# Reshaping a nanobody against a Brevibacillus MarR regulator

The surface this nanobody covered was mostly helical, with hydrophobic side chains beside an exposed aspartate and, nearby, a loop bearing two arginines. It belongs to a MarR family winged helix-turn-helix transcriptional regulator from Brevibacillus. Every structure and binding effect described here was computed, not measured.

Target sequence: MPFPSDVLLAISKRMTDSSWEILQILKSKESLAILDLMALSQLKQSKFSTELARLDGAALIEQQKDPKDNRRIFVSINENGLAIMSYRS

Starting nanobody: QVQLQESGGGSVQAGGSLKLSCAASGRDFSIYAMGWFRQAPGQDREFVATILTSGDPYYADSVKGRFTISRDNAKNTGYLQMNSLKPEDTAVYYCAAYVLDPDESNKITRYWGQGTQVTVSS

This is the structural model for those sequences.
């Protein structure tokens, strides 16, 4: 179940333009290798890492190692991440 | 730790074509994300194209329809086919690769090549 609307609203007020853009990419692609997500975001790696940590800490995304190759990590948007997209001003 | 070597730059007249190559050092290239950037004198590097680990390409608007990015994972090499070149495409072109280190808290490191000059005369 997604977070209550008042929690999603509070989280949305702390989002940056970059964190919204990363979420939009994930919504469009459903799941991406973490390196592919960074490439599409066009952010420098330090900024990307900061924004990804923000999304992860807000529980808007999931990260999973590829079971076939542990050098790969995939990122996906979860139900909270999908729900929060309607709060973008 | 990762070395990138660009080749294929040079001088052409407007309307001409060039193909750039980016050879990566001896690792399994299939797990890298890679792309091309360019820098004209006095300007910041700008994004040109990226090819995802999935093989899907993405382009800056200024090059869509004229440039094609590709990769050959068996040769550890990425390519940028540049057609219909314009004087405004004149720049040093840089290959970039991104590598994930799961043993270092998923640290992402970007590597640049040395750059290759592309000059398009009118």
């Amino acid at each position: 179940m997604p977070f209550p609307s008042d929690v999603l609203l509070a989280i949305s007020k702390r989002m940056t333009d970059s964190s919204w853009e990363i979420l939009q990419i994930l919504k469009s692609k459903e799941s991406l290798a973490i390196l592919d997500l960074m490439a599409l975001s066009q952010l420098k790696q330090s900024k990307f890492s900061t924004e990804l940590a923000r999304l992860d800490g807000a529980a808007l995304i999931e990260q999973q190692k590829d079971p076939k190759d542990n050098r790969r990590i995939f990122v996906s948007i979860n139900e909270n991440g999908l729900a929060i997209m309607s709060y973008r001003s | 730790q990762v070395q990138l070597q660009e080749s294929g730059g040079g001088s052409v007249q407007a309307g001409g074509s060039l193909k750039l190559s980016c050879a990566a050092s001896g690792r399994d290239f299939s797990i890298y994300a890679m792309g091309w950037f360019r820098q004209a004198p006095g300007q910041d590097r700008e994004f040109v194209a990226t090819i995802l680990t999935s093989g899907d390409p993405y382009y800056a608007d200024s090059v869509k329809g004229r440039f094609t990015i590709s990769r050959d994972n068996a040769k550890n090499t990425g390519y940028l086919q540049m057609n219909s070149l314009k004087p405004e495409d004149t720049a040093v072109y840089y290959c970039a690769a991104y590598v994930l280190d799961p043993d270092e808290s998923n640290k992402i490191t970007r590597y640049w090549g040395q750059g290759t000059q592309v000059t398009v005369s009118s």

Numbering runs sequentially along each chain, without an antibody scheme. Initially, the nanobody's CDR1 loop lay against target Arg71 and Arg72, CDR2 met Lys29, Asp36 and Leu40, and CDR3 covered Ile34, Leu35, Met38, Phe48 and Ile73. Each candidate added nanobody mutations to the baseline, the best design so far, and was compared with it.

## Thr53→Ser

For this binder, Thr53→Ser was predicted to hinder binding severely. In CDR2, the threonine had hydrogen-bonded to target Asp36 and Arg72 and packed against Asp36. Serine keeps the hydroxyl but lacks the methyl, which may have steadied it. No reliable binding pose emerged.

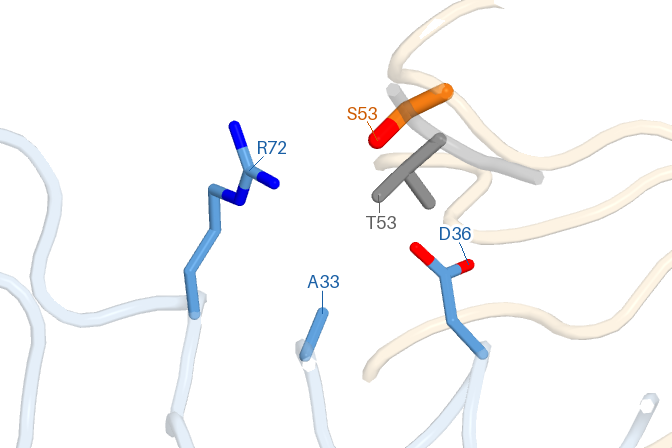
Thr53→Ser overlaid on the earlier pose near Asp36 and Arg72, with the old side chain gray, the new one orange and target residues blue. In every panel, a dashed line is a polar contact in that particular model; the text counts only contacts that most of the models share.

## Thr53→Ser and Ile108→Pro

This pair was predicted to enhance affinity. The pose shifted, and Ser53 bonded to target Asp36. In CDR3, Ile108 had touched target Leu35, Met38 and Phe48, whereas Pro108 met Ile34 and Leu35 and gained a backbone hydrogen bond to Gln45. Nanobody Tyr32 and Tyr98 picked up Leu35, while Asp28 lost its salt bridge to target Arg71.

Since serine alone had failed, proline made the difference here, perhaps by stiffening the loop. This became the baseline.

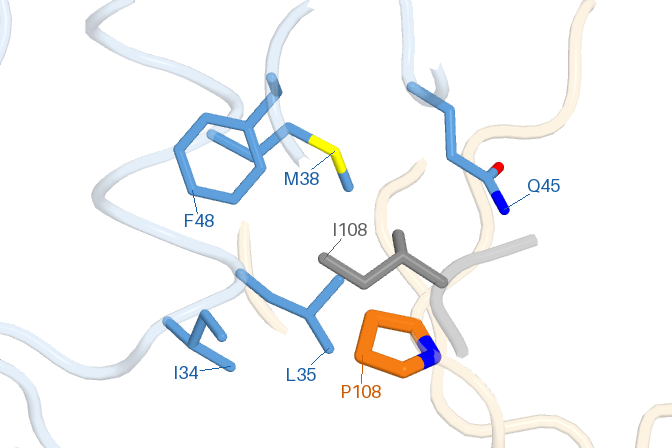
Ile108→Pro beside target Ile34, Leu35, Met38, Gln45 and Phe48.

## Leu52→Trp and Tyr98→His

With these mutations, predicted affinity fell sharply. Leu52 in CDR2 had rested on target Asp36 and Leu40, and Tyr98 in CDR3 on Leu35, Met38 and Ala39. Tryptophan might crowd the first site, and histidine cover the second poorly, but the model offered no trustworthy pose.

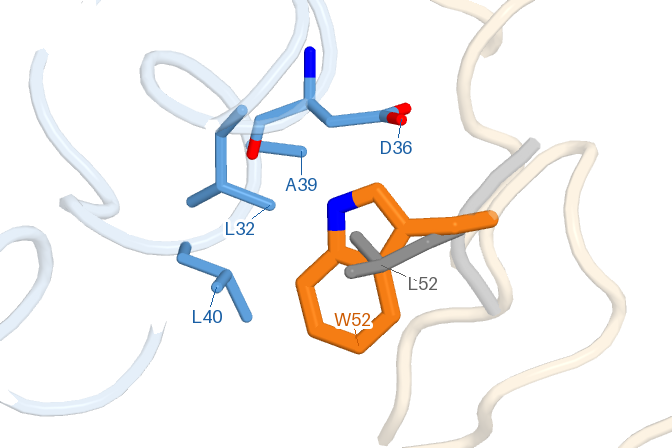
Leu52→Trp overlaid on the earlier pose near target Asp36 and Leu40.

## Ser30→Arg, Tyr32→Ile and Asn106→Gly

Carrying these three, the candidate was expected to bind about as well as the baseline. In CDR1, Arg30 brought positive charge near target Arg72, and Ile32 kept the tyrosine's contact with Leu35 but lost Arg72. Gly106 in CDR3 gave up target Arg71. New packing between nanobody Pro108 and target Phe48 may have compensated. The baseline stayed.

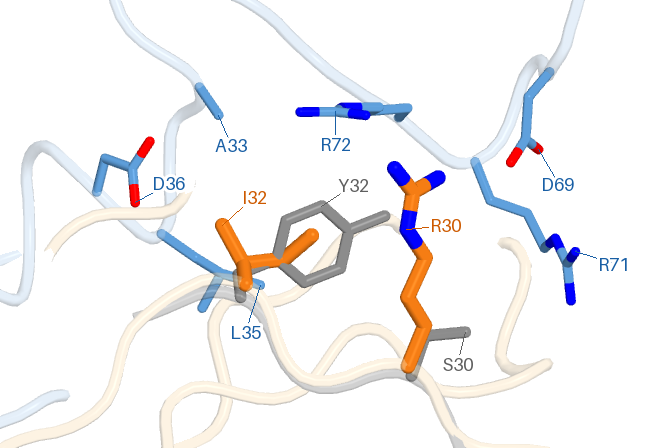
Tyr32→Ile and Ser30→Arg near target Leu35, Arg71 and Arg72.

## Tyr98→Asp

Tyr98→Asp hindered modelled binding severely, leaving no dependable pose. It replaced a broad ring on target Leu35, Met38 and Ala39 with a short, charged side chain, probably a poor cover for that nonpolar patch.

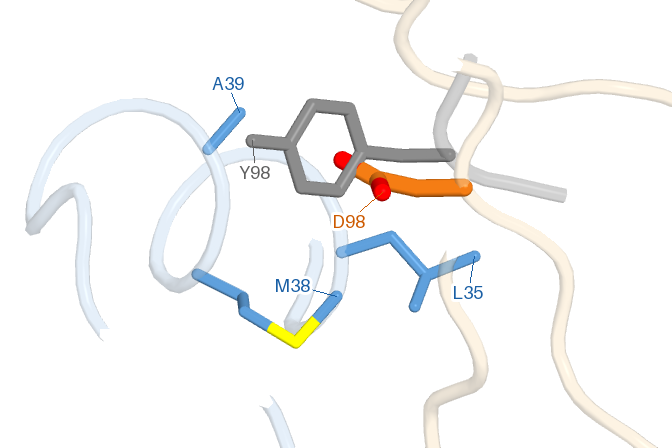
Tyr98→Asp beside target Leu35, Met38 and Ala39.

## Tyr32→Ile, Pro108→Leu and Arg110→Met

This trio was computed to be strongly affinity-reducing, and its placement was uncertain. Ile32 had been tolerated earlier, and Arg110 in CDR3 only grazed target Leu43, Lys44 and Gln45. Losing the proline next to target Ile34 and Leu35 was therefore a plausible cause, though it was not isolated.

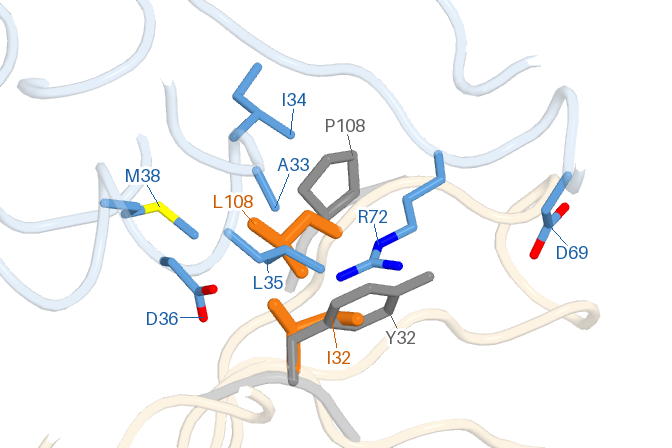
Pro108→Leu and Tyr32→Ile overlaid on the earlier pose near target Ile34, Leu35 and Arg72.

## Thr109→Ser

With Thr109→Ser, predicted affinity stayed about where it was. This CDR3 threonine had brushed target Leu35 and Gln45, and serine formed a hydrogen bond to Gln45. Such a bond may gain little when it merely replaces one to water. The mutation was set aside.

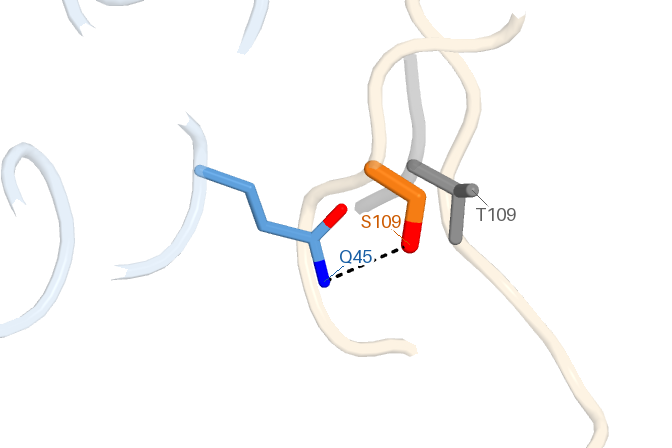
Thr109→Ser beside target Gln45.

## Tyr58→Trp and Leu100→Met

This candidate was predicted to be a weaker binder than the baseline. In CDR2, Trp58 still touched target Leu40 but lost the tyrosine's hydrogen bond to Lys29. Met100 in CDR3 kept leucine's contacts with target Leu35 and Arg71, while nanobody Asn106 slipped off Arg71. The missing hydroxyl was one possible explanation.

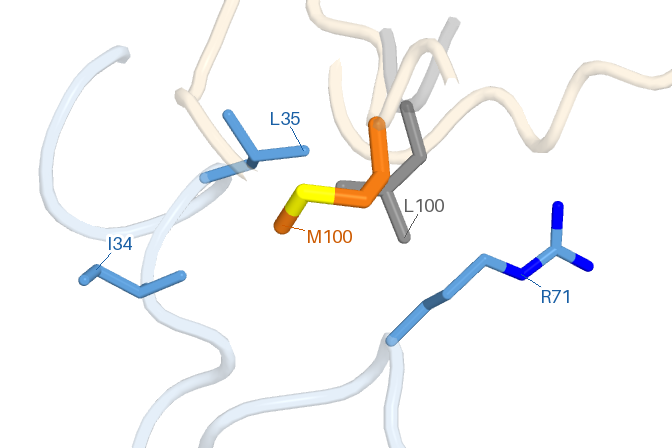
Leu100→Met near target Ile34, Leu35 and Arg71.

## Tyr32→Ile, Tyr98→Asp and Thr109→Leu

Together, these were predicted to hinder binding greatly, and no credible complex formed. Both tyrosines had packed against target Leu35, which Thr109 only skimmed. Asp98 had already been damaging alone and could account for the result.

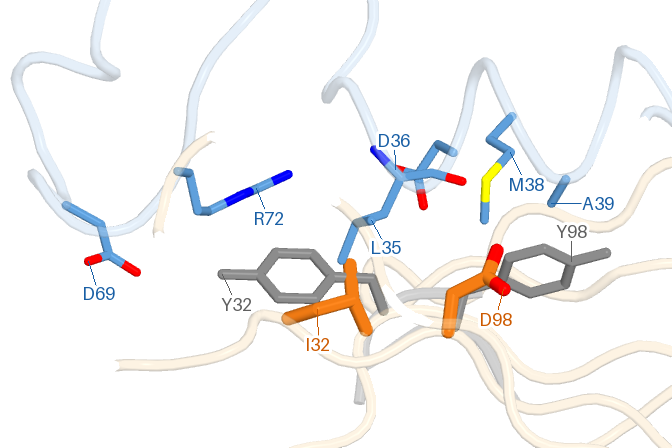
Tyr32→Ile and Tyr98→Asp near target Leu35, Met38, Ala39 and Arg72.

## Ser30→Gln and Leu52→Met

The prediction for this pair was a large loss of affinity, with no settled pose. Ser30 had hardly reached target Arg71 and had accepted arginine earlier. That cast suspicion on Met52, whose flexible chain may fit target Asp36 and Leu40 less snugly than branched leucine.

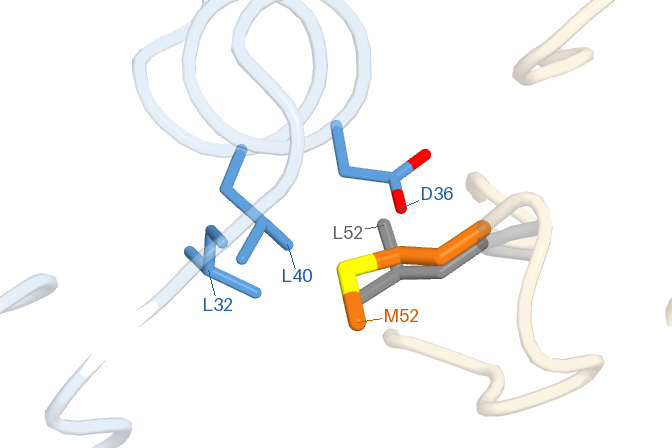
Leu52→Met near target Leu32, Asp36 and Leu40.

## Ala33→Leu, Ser53→Gly and Tyr98→Pro

With these three, computed affinity dropped steeply and the pose became unreliable. Ala33 in CDR1 and Ser53 had both hydrogen-bonded to target Asp36. The mutations added bulk at the first, removed the second's hydroxyl and stripped the tyrosine ring from target Leu35, Met38 and Ala39. Any could have been responsible.

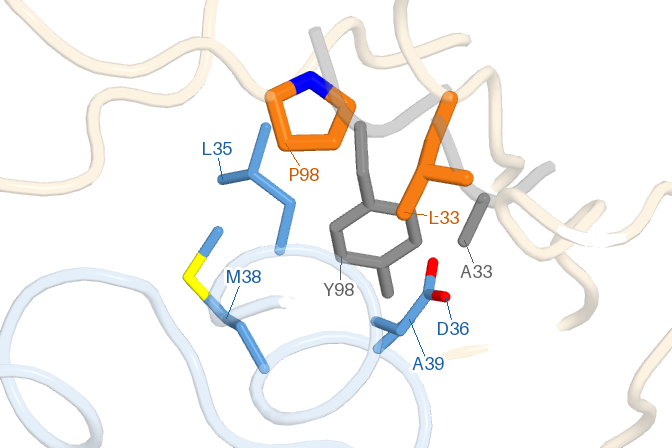
Tyr98→Pro and Ala33→Leu near target Leu35, Asp36, Met38 and Ala39.

## Asn106→His

Carrying Asn106→His, the nanobody was expected to bind much like the baseline. Histidine leaned on target Arg71 as asparagine had, and nanobody Tyr32 gained a hydrogen bond to target Arg72 without evident benefit. The mutation was not kept.

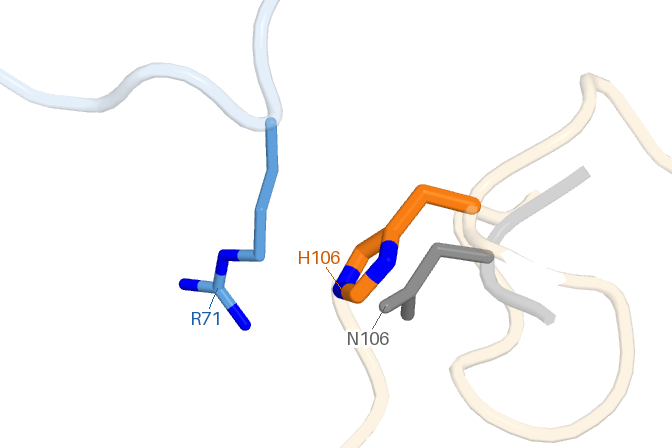
Asn106→His beside target Arg71.

## Ala33→Tyr and Val99→Tyr

These two tyrosines hindered predicted binding badly. Ala33 had made a backbone hydrogen bond to target Asp36, and Val99 in CDR3 had just grazed Leu35. There may have been too little room for the rings, although no convincing pose was available to confirm it.

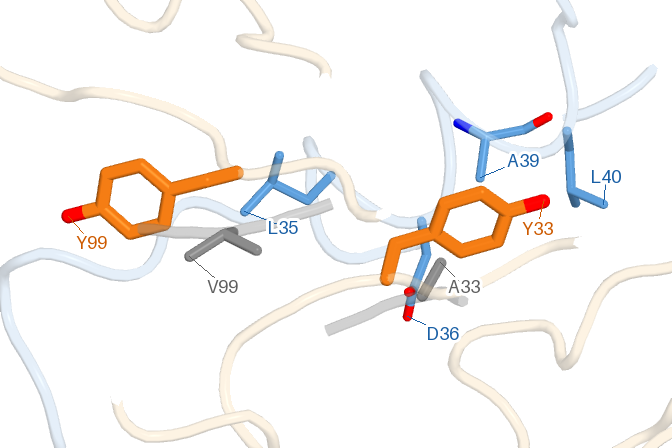
Ala33→Tyr and Val99→Tyr overlaid on the earlier pose near target Leu35 and Asp36.

## Leu52→Val, Ser53→Arg and Ser54→Phe

This CDR2 combination was modelled as heavily affinity-reducing, with no clear docking position. All three original residues had bordered target Asp36. Arginine can pair with aspartate, but here it might have been too long for the serine's niche or been repelled by target Arg72. The shorter Val52 and bulkier Phe54 could also have contributed.

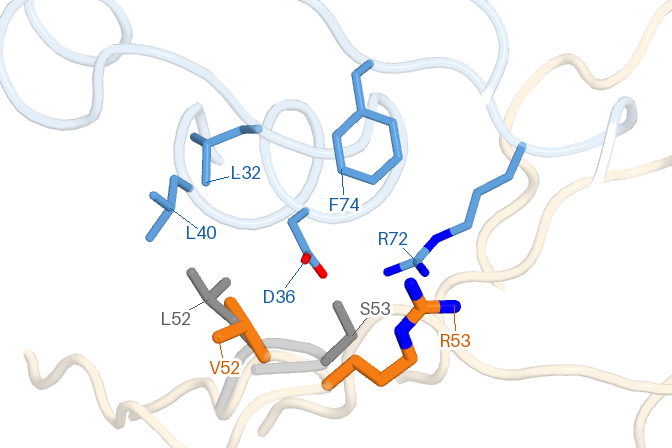
Leu52→Val and Ser53→Arg overlaid on the earlier pose near target Asp36, Leu40 and Arg72.

## Ser30→Val, Leu52→Arg and Asn106→Trp

With this set, predicted affinity plunged, and the model could not place the nanobody reliably. Positions 30 and 106, both near target Arg71, had tolerated other substitutions. The likelier problem was a charged arginine replacing leucine against target Leu40.

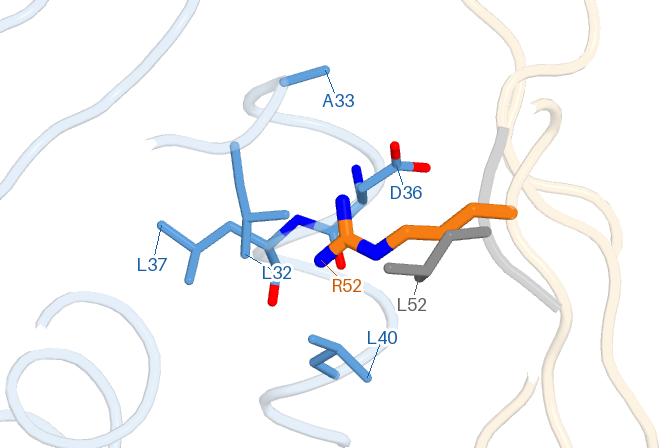
Leu52→Arg overlaid on the earlier pose near target Leu32, Asp36 and Leu40.

## Lys107→Arg

This candidate was predicted to bind no differently from the baseline. Both side chains are positive, and both only brushed target Gln45 from CDR3. The lysine stayed.

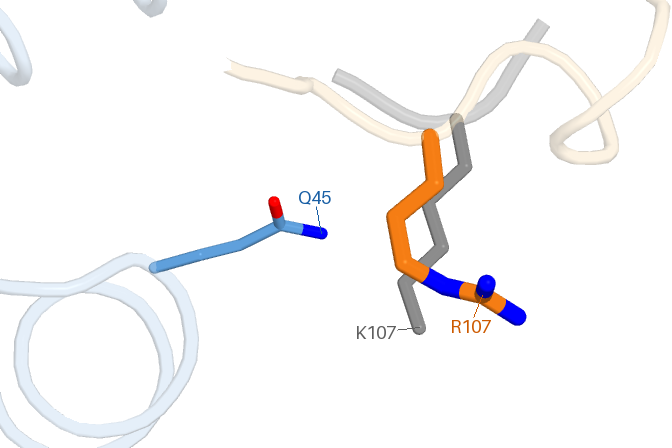
Lys107→Arg beside target Gln45.

## Ile31→Thr, Asn106→Gly and Thr109→Ser

These mutations were predicted to help binding greatly. In CDR1, Thr31 packed against target Arg72, where isoleucine had held no lasting contact. Gly106 left target Arg71, and Ser109 bonded to Gln45. Nanobody Asp28 regained its salt bridge to Arg71 and Leu100 reached target Ile73, although Tyr32 lost its packing and Pro108 left target Leu35.

Gly106 and Ser109 had each appeared in neutral candidates, so the gain could reflect Thr31 or the combination. All three entered the baseline.

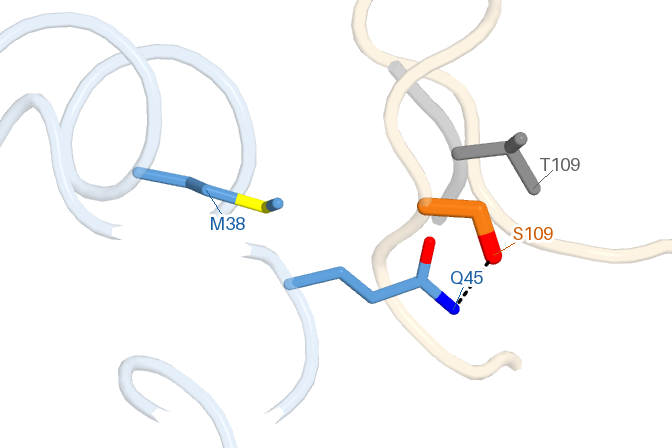
Thr109→Ser near target Met38 and Gln45.

## Ser30→Asp

Ser30→Asp was computed to enhance affinity. Serine had made no persistent contact, whereas aspartate formed salt bridges with target Arg71 and Arg72, plus a backbone hydrogen bond to Arg72. Nanobody Thr31 also gained Arg71. A negative charge apparently suited this positive loop, and the mutation was carried forward.

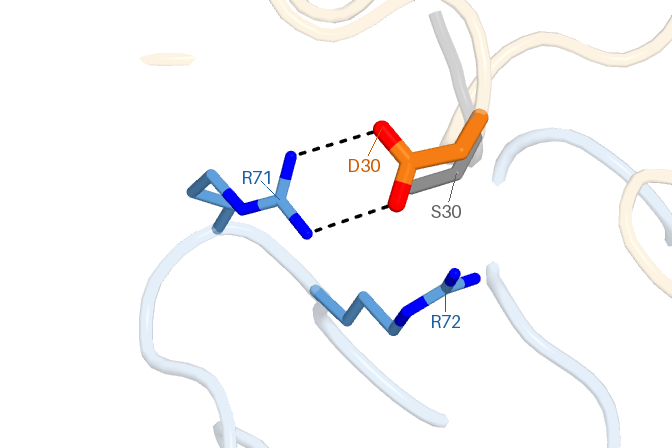
Ser30→Asp beside target Arg71 and Arg72.

## Thr50→Met and Tyr98→Glu

With this pair, predicted affinity fell. Met50 in CDR2 packed against target Ala39 and Leu40, which threonine had scarcely reached. Glu98 retained the tyrosine's contacts with target Leu35, Met38 and Ala39, but placed a charge on that nonpolar surface, probably at a cost. Nanobody Ser109 lost its bond to target Gln45, while Arg110 gained one to the backbone of target Leu43. Neither mutation was kept.

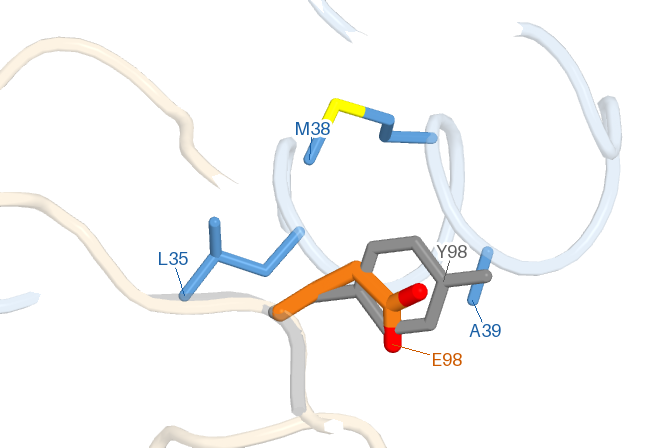
Tyr98→Glu beside target Leu35, Met38 and Ala39.

## The resulting design

The best design carried Ser30→Asp, Ile31→Thr, Thr53→Ser, Asn106→Gly, Ile108→Pro and Thr109→Ser. It was predicted to bind far better than the starting nanobody, with a confidently modelled interface.

Final nanobody: QVQLQESGGGSVQAGGSLKLSCAASGRDFDTYAMGWFRQAPGQDREFVATILSSGDPYYADSVKGRFTISRDNAKNTGYLQMNSLKPEDTAVYYCAAYVLDPDESGKPSRYWGQGTQVTVSS

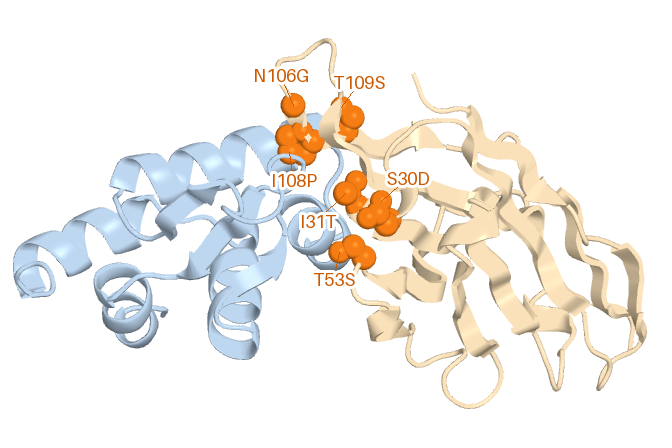
The final complex, with the target pale blue, the nanobody pale orange and the mutated side chains as orange spheres.

## What this target wants from a binder

The predictions favored acidic side chains at nanobody positions 28 and 30, facing target Arg71 and Arg72, with threonine alongside at 31. At target Asp36, they favored a small hydroxyl-bearing residue at 53, though serine succeeded only in the company of Pro108.

The hydrophobic surface suited nanobody Tyr98 over target Leu35, Met38 and Ala39, Leu100 against Leu35 and Ile73, and Pro108 against Ile34 and Phe48. Nanobody Leu52 and Tyr58 covered target Leu40, with the tyrosine also bonding to Lys29, and framework Phe47 rested on target Gln42.

The predictions argued against an acidic residue at nanobody position 98, bulk at 33 and replacing Leu52, although the last two were tested only alongside other mutations. Single substitutions at 106, 107 and 109 made little difference to predicted binding, even when they added a hydrogen bond.